# Designing a minibinder against a bacterial DNA/RNA non-specific endonuclease

The target is a DNA/RNA non-specific endonuclease from Bacteria.

Target sequence: MVKEADGSIAYKTNGYQYKSDKFGRIIESGGTLRLEQGIRNPNAQLSAGGVDRLITDHGSHLIGTRFGGSGNLDNLVAGDSNLNLSAYKKLENILAQALKDGKSVTVNIQPKYEGTSLRPSKLDIKYSIDNEKFSDVLLNKSGSK

Starting minibinder, the first working design: QPDSTENQVLYREIMVANLRHYVERAEERGDRRSAAYFRGELARYQRQRAEWRRRLAREAARQ

Predicted structure:
């Protein structure tokens, strides 16, 4: 078990790296992407975010199943449905196309939380395509809906 | 290594720990449906962890 100085724990599954904090929240996911169709778990998706899940949230895969991401709770957060349908999907399409073009793609996705919420307030995203590096912040609007 | 028996055990220890927190939070809030789902998942990962711990022990005994 690898424990970081801040009390977080790092682990690997499905070929990807993850960190969780002392409250069991995913705070980092990433690695080198591949095209591989994974399997969704609808019951896990419905449970992501636990008590802090909003009724209009989706179970959002941090590493999409199109990249071999896990369908289990180790790879799911409660995500605003509009975020899943637009900005995050658009990014996934860009990354998938880069892989189809034979390029190397890496990602690092860090869900950020306020207080003790199991629902992230935003996703800090860094990615690379053939050594060109990019970053983005996707807001996961909280509470108003 | 991701495929090592040690990593398979570690992953499941982390999932067990995380799911215990999820169960506790759901129980504290009276969210019976979430608690039931997380308890089922907790039991599943505990069984898998026991299996992988046995595999790890067998590997250690052969070395």
């Amino acid at each position: 078990m690898v424990k970081e100085a801040d009390g977080s724990i790092a682990y690997k599954t499905n070929g990807y790296q993850y960190k969780s904090d002392k409250f069991g929240r995913i705070i980092e996911s990433g690695g080198t992407l591949r095209l591989e169709q994974g399997i969704r778990n609808p019951n896990a998706q419905l449970s992501a975010g636990g008590v802090d899940r909003l009724i209009t949230d989706h179970g959002s895969h941090l590493i999409g199943t199109r990249f071999g991401g896990s369908g289990n709770l180790d790879n799911l957060v409660a995500g605003d449905s509009n975020l899943n349908l637009s900005a995050y999907k658009k990014l996934e399409n860009i990354l998938a196309q880069a892989l189809k073009d034979g390029k190397s793609v890496t990602v690092n996705i860090q869900p950020k939380y306020e207080g003790t919420s199991l629902r992230p307030s935003k996703l800090d995203i860094k990615y690379s395509i053939d050594n060109e590096k990019f970053s983005d912040v996707l807001l996961n609007k909280s509470g108003s809906k | 290594q991701p495929d090592s028996t040690e990593n398979q055990v570690l992953y499941r220890e982390i999932m067990v720990a995380n799911l215990r927190h999820y169960v506790e939070r759901a129980e504290e809030r009276g969210d019976r449906r979430s608690a039931a789902y997380f308890r089922g998942e907790l039991a599943r990962y505990q069984r898998q962890r026991a299996e992988w711990r046995r595999r790890l022990a067998r590997e250690a005994a052969r070395q």

Every structure and outcome below is computed by a prediction model, and none has been checked at the bench.

## Y22D

Q: Binder residue Y22, on helix 1, packs on the target's G24 and hydrogen-bonds to its backbone. What happens when aspartate replaces this tyrosine?

A: The mutation falls far behind in the prediction, and the working design keeps Y22. The model finds no placement it trusts, so there are no new contacts to read. A likely reason is that a small, charged side chain cannot replace the broad aromatic surface of tyrosine.

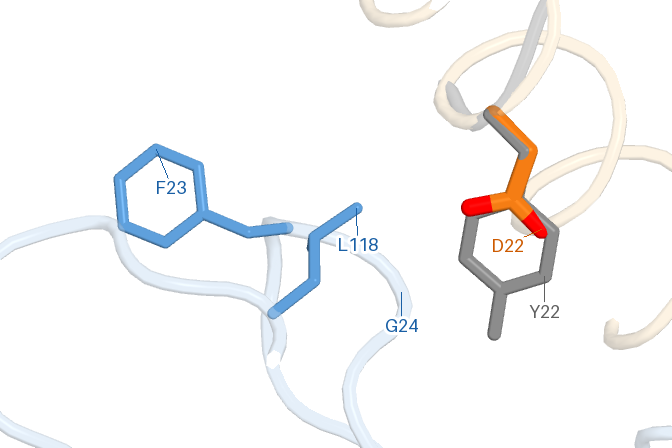
Y22D, with the old side chain in gray, the new one in orange and the target's F23, G24 and L118 in blue, laid onto the earlier design's pose. Here and below, any dashes link polar atoms that lie close in one sampled model; some don't hold up in repeat predictions, and the text doesn't count them.

## E13I

Q: E13, also on helix 1, only grazes the target's M1. Does a greasy isoleucine do more here than a charged glutamate?

A: This step comes out behind, and E13 stays. I13 touches M1 as lightly as glutamate did, while binder Y22 picks up packing on the target's L118. Nothing in these contacts explains the loss.

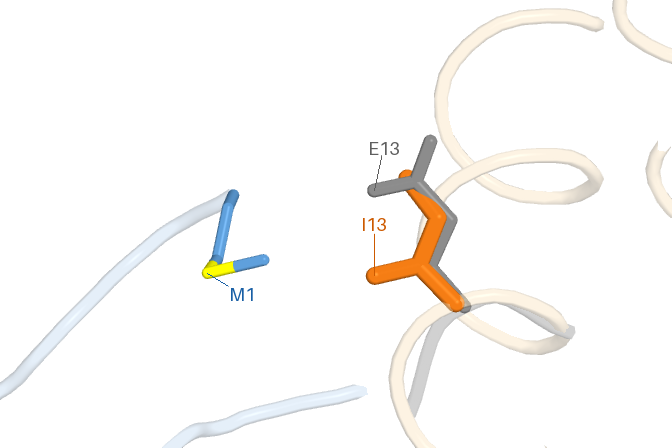
E13I beside the target's M1.

## Y11H/F38L

Q: Binder Y11, on helix 1, packs on the target's Y11, T13 and D74 and hydrogen-bonds to D74. F38, on helix 2, packs on S47, G50 and L73. How does the design fare with histidine at 11 and leucine at 38?

A: The pair is predicted to bind much more weakly, so neither mutation is carried forward. The model offers no reliable pose. Both changes give up a large aromatic ring, which may be the trouble, but this step cannot say which one matters more.

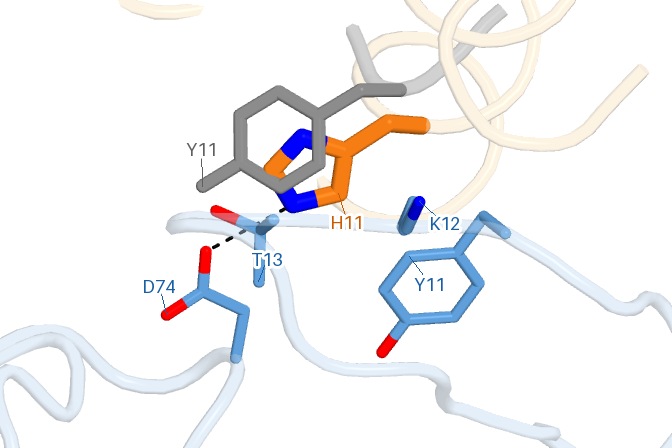
Y11H beside the target's Y11, K12, T13 and D74.

## H21L

Q: H21 sits on helix 1, where it packs on the target's F23 and hydrogen-bonds to the backbone of K22. What if leucine takes its place?

A: The leucine version comes out ahead and becomes the working design. L21 loses the hydrogen bond but still packs on F23. In this pose, a nonpolar side chain against the phenylalanine may be worth more than the polar contact it replaces.

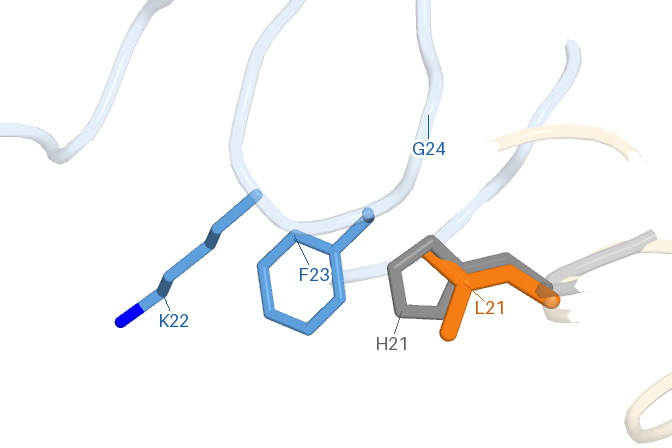
H21L beside the target's K22, F23 and G24.

## Y45S

Q: Y45, on helix 2, makes only light contact with the target's N72 and D74. Can a small serine stand in for it?

A: No: the prediction puts this step far behind, and Y45 is kept. With serine the model no longer commits to a pose. So large a drop from so slight a contact suggests that the tyrosine may help hold the binder itself together, though the contacts cannot show this.

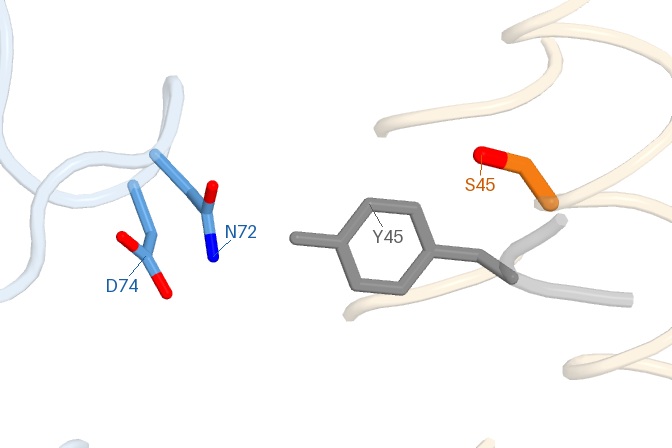
Y45S beside the target's N72 and D74.

## F38H

Q: F38 on helix 2 still packs on the target's S47, G50 and L73. What does histidine, a smaller and more polar ring, do in its place?

A: It is predicted to bind far more weakly, and the working design holds on to F38. Again no dependable pose emerges. Histidine keeps a ring but is less greasy, which probably suits this packing position poorly.

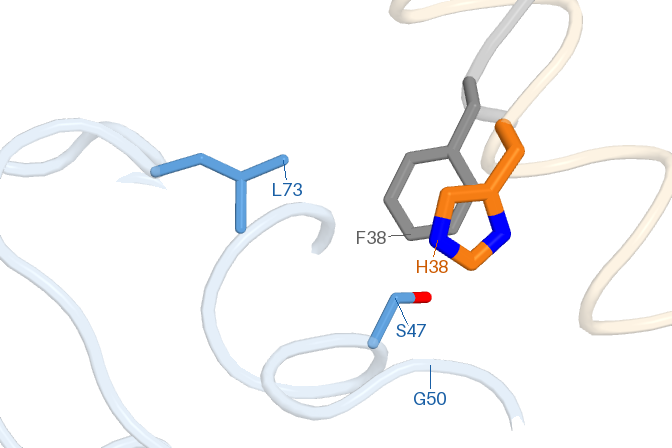
F38H beside the target's S47, G50 and L73.

## L10V

Q: L10, on helix 1, now lightly brushes the target's A10. Does trimming it to valine change anything?

A: Hardly: the two versions come out about level, and L10 remains. V10 packs on the target's M1 instead. Both side chains are nonpolar and similar in size, which fits the small difference.

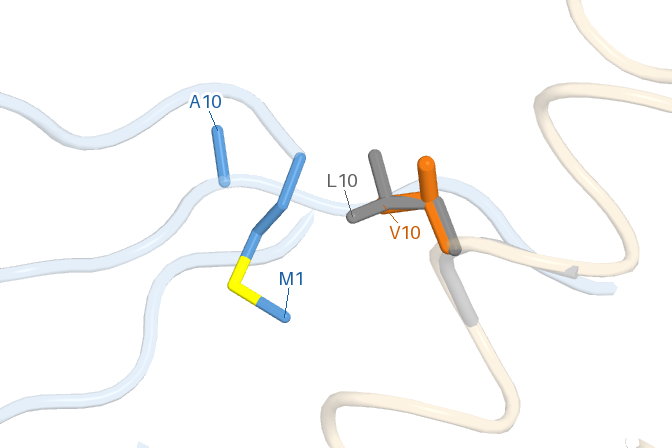
L10V beside the target's M1 and A10.

## I14A

Q: I14, in the middle of helix 1, packs on the target's I9 and Y11. What follows from cutting it back to alanine?

A: The smaller residue comes out ahead, and I14A joins the working design. A14 still packs on I9 and Y11, but the binder shifts. L10 now reaches I9, and L21 reaches R25 and L118, while binder Y11 loses T13 and Y22 loses its contacts with G24. Less bulk at 14 may let the helix settle into a more favorable position.

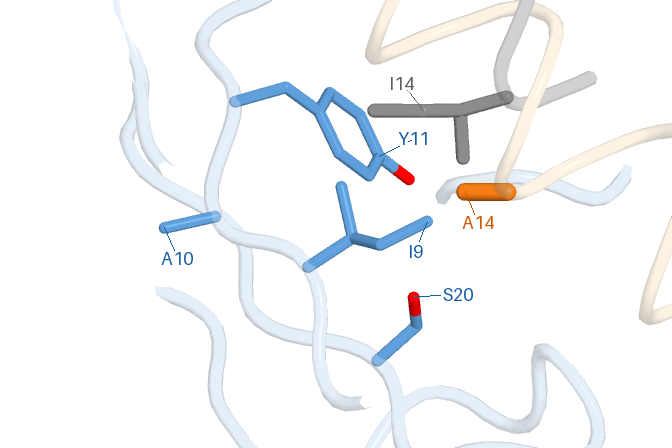
I14A beside the target's I9, A10, Y11 and S20.

## Y11A

Q: In the shifted pose, binder Y11 packs on the target's Y11 and D74 and hydrogen-bonds to D74. How much is lost if it becomes alanine?

A: Enough that the step is predicted to bind more weakly, so the tyrosine stays. A11 still packs on the target's Y11 but loses D74 altogether. M15 gains packing on L73, and R25 gains a hydrogen bond to the backbone of T116, yet these do not make up the difference. The missing ring and hydroxyl are the likely cause.

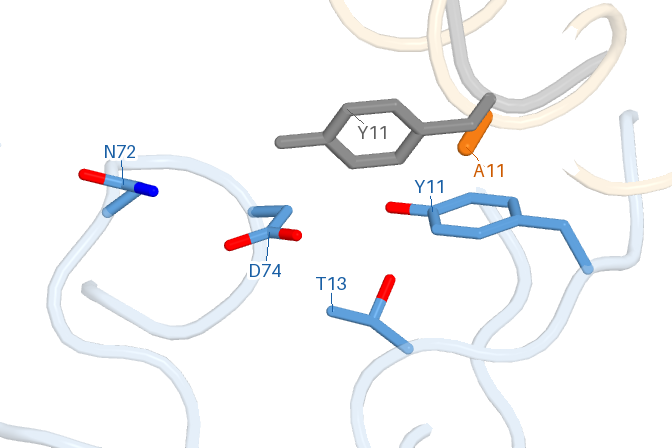
Y11A beside the target's Y11, T13, N72 and D74.

## A14L/F38S

Q: A14 packs on the target's I9 and Y11, and F38 on S47 and G50. What if position 14 grows to leucine while position 38 shrinks to serine?

A: This combination lands far behind, and the working design is unchanged. The model gives no pose worth reading. Serine removes the greasy ring at 38 and leucine restores bulk at 14. Either could hurt, and the step does not separate them.

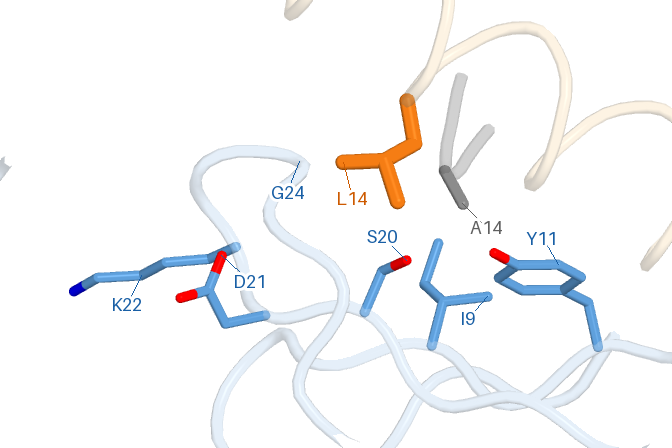
A14L beside the target's I9, Y11, S20, D21, K22 and G24.

## L10E/M15Y

Q: L10 packs on the target's M1, V2 and I9, and M15 packs on D74. What happens with a charged glutamate at 10 and a bulky tyrosine at 15?

A: The double mutation is predicted to bind much more weakly and is dropped. Y15 is busy, packing on the target's Y11, L73 and D74 and hydrogen-bonding to the backbone of L73 and D74. E10, however, has no lasting contact, and the binder shifts, costing A14 its packing on I9 and L21 its packing on R25 and L118. A charge facing a nonpolar patch is a plausible culprit, but tyrosine's share is unknown.

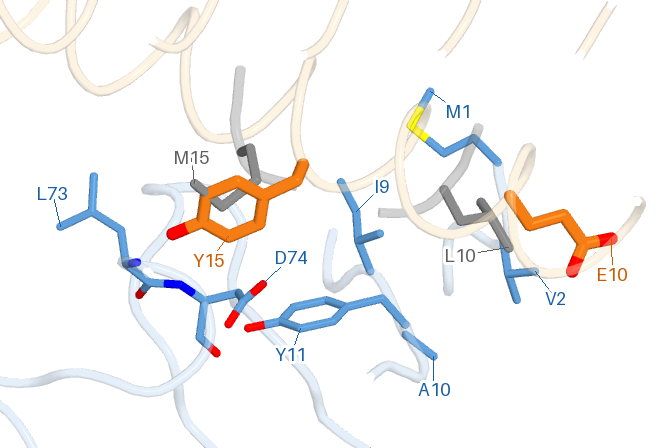
M15Y and L10E beside the target's M1, V2, I9, A10, Y11, L73 and D74.

## Y22A/Y45F

Q: Y22 now packs on the target's G49, G50 and L118 and hydrogen-bonds to the backbone of G49, while Y45 has no lasting contact. What if they become alanine and phenylalanine?

A: The pair trails by a wide margin, and both tyrosines stay. A22 merely skims L118, and F45 touches nothing steadily. R25 gains packing on T116 and a hydrogen bond to its backbone, which does not rescue the design. Losing the ring at 22 is the more visible change, though Y45F may contribute.

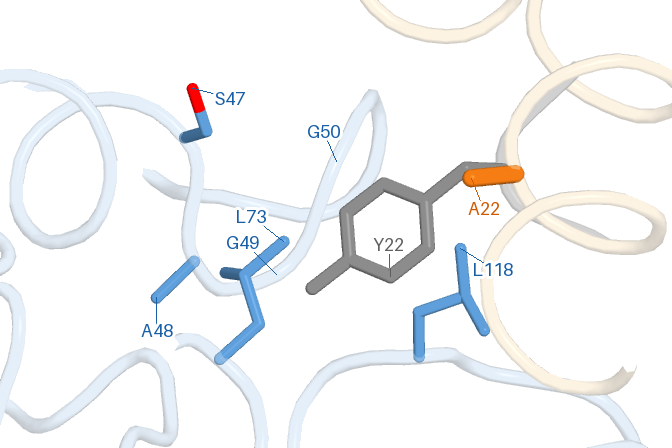
Y22A beside the target's S47, A48, G49, G50, L73 and L118.

## L21H/D31N

Q: L21 packs on the target's F23, R25 and L118, and D31, in the loop between the helices, packs on V51. What do histidine at 21 and asparagine at 31 bring?

A: Together they come out ahead, and both enter the working design. H21 keeps all three of leucine's contacts and adds T116, packing on it and hydrogen-bonding to its backbone. N31 packs on V51 just as D31 did. Histidine's mix of ring and polar groups may suit the shifted pose, but the gain cannot be credited to either mutation alone.

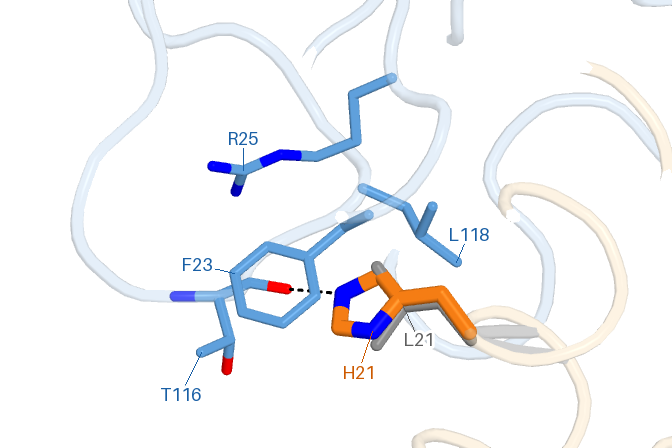
L21H beside the target's F23, R25, T116 and L118.

## E6D

Q: E6, near the start of helix 1, barely meets the target's M1. Does the shorter aspartate matter?

A: Not noticeably: the prediction rates the two about the same, and E6 stays. D6 has no steady contact with the target. The charge is unchanged and there was little contact to lose.

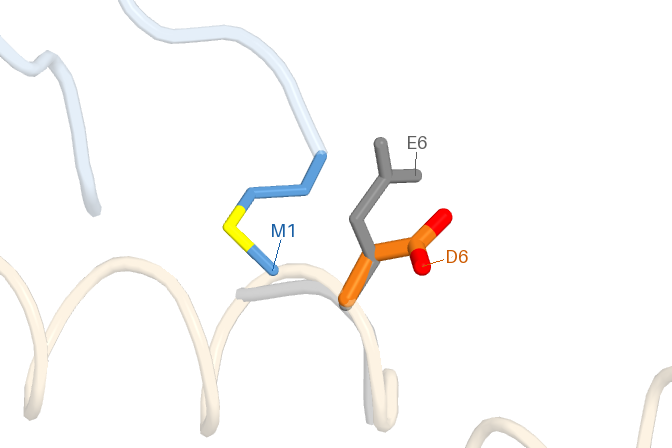
E6D beside the target's M1.

## A17V

Q: A17, on helix 1, lightly touches the target's K22, F23 and G24. Does valine make more of this spot?

A: In contacts, yes; in the outcome, no real change, so A17 is kept. V17 packs on F23 and G24, and E13 gains packing on I9. The added nonpolar surface seems to bring little benefit.

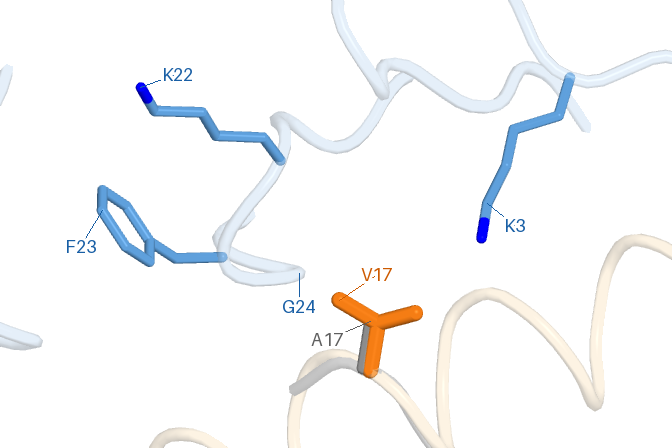
A17V beside the target's K3, K22, F23 and G24.

## A14M/Y22S

Q: A14 packs on the target's I9 and Y11, while Y22 packs on G49, G50 and L118 and hydrogen-bonds to the backbone of G49. How does the design cope with methionine at 14 and serine at 22?

A: Badly: it is predicted to bind far more weakly, and neither mutation is kept. M14 reaches the target's Y11, G24 and D74, but S22 keeps only a faint touch on L118. Binder Y11 also loses its packing on the target's Y11 and its hydrogen bond to D74. Bulk at 14 and the missing ring at 22 are both suspects.

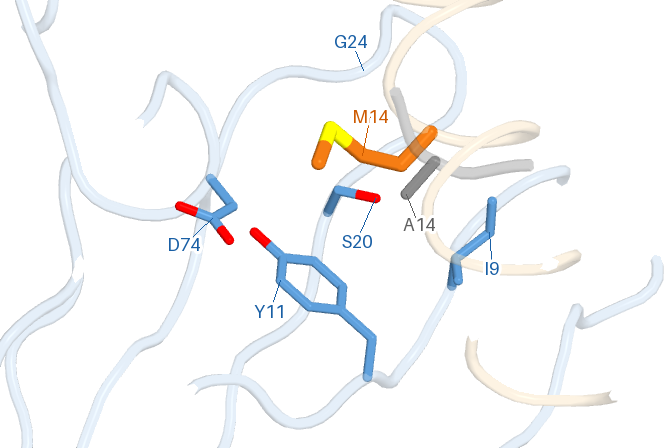
A14M beside the target's I9, Y11, S20, G24 and D74.

## The final design

The best design overall is the one reached with L21H/D31N. It differs from the start by I14A and D31N, since position 21 has returned to histidine, and it is predicted to bind far more tightly than the start.

Final sequence: QPDSTENQVLYREAMVANLRHYVERAEERGNRRSAAYFRGELARYQRQRAEWRRRLAREAARQ

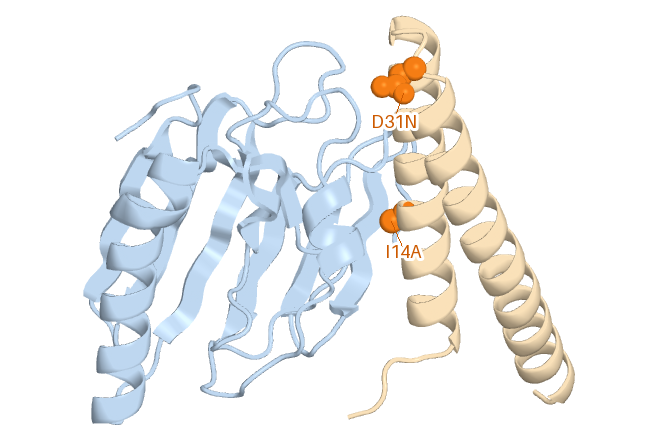
The whole final complex, with the target in pale blue, the binder in pale orange and the side chains that differ from the start as orange spheres.

## What this target wants from a binder

The predictions favor large aromatic residues at three binder positions. F38 packs on the target's S47 and G50, and histidine alone there falls far behind; leucine and serine do too, though each came with a second mutation. Y22 covers G49, G50 and L118, and aspartate alone fails badly, as do the pairs containing alanine or serine. Y11 pairs packing on the target's Y11 with a hydrogen bond to D74, and alanine alone costs binding.

Position 14 favors a small side chain against I9 and Y11. Alanine beats isoleucine, while leucine and methionine appear only in failing pairs. Position 10 accepts leucine or valine near M1 and I9, and a charge there looks risky. Position 21 tolerates either leucine or histidine, depending on the pose and its partners.

R25 and R29 both form modelled salt bridges with the target's D52, so positive charge looks well placed there, although neither was varied. Y45 deserves caution: it has little contact with the target, yet serine is heavily penalized.

Finally, added contacts are a poor guide by themselves. M15Y came with several in a losing pair, and A17V gained packing without a clear benefit. What the predictions favor is keeping the aromatic anchors, leaving room at 14 and avoiding charge against the nonpolar patches.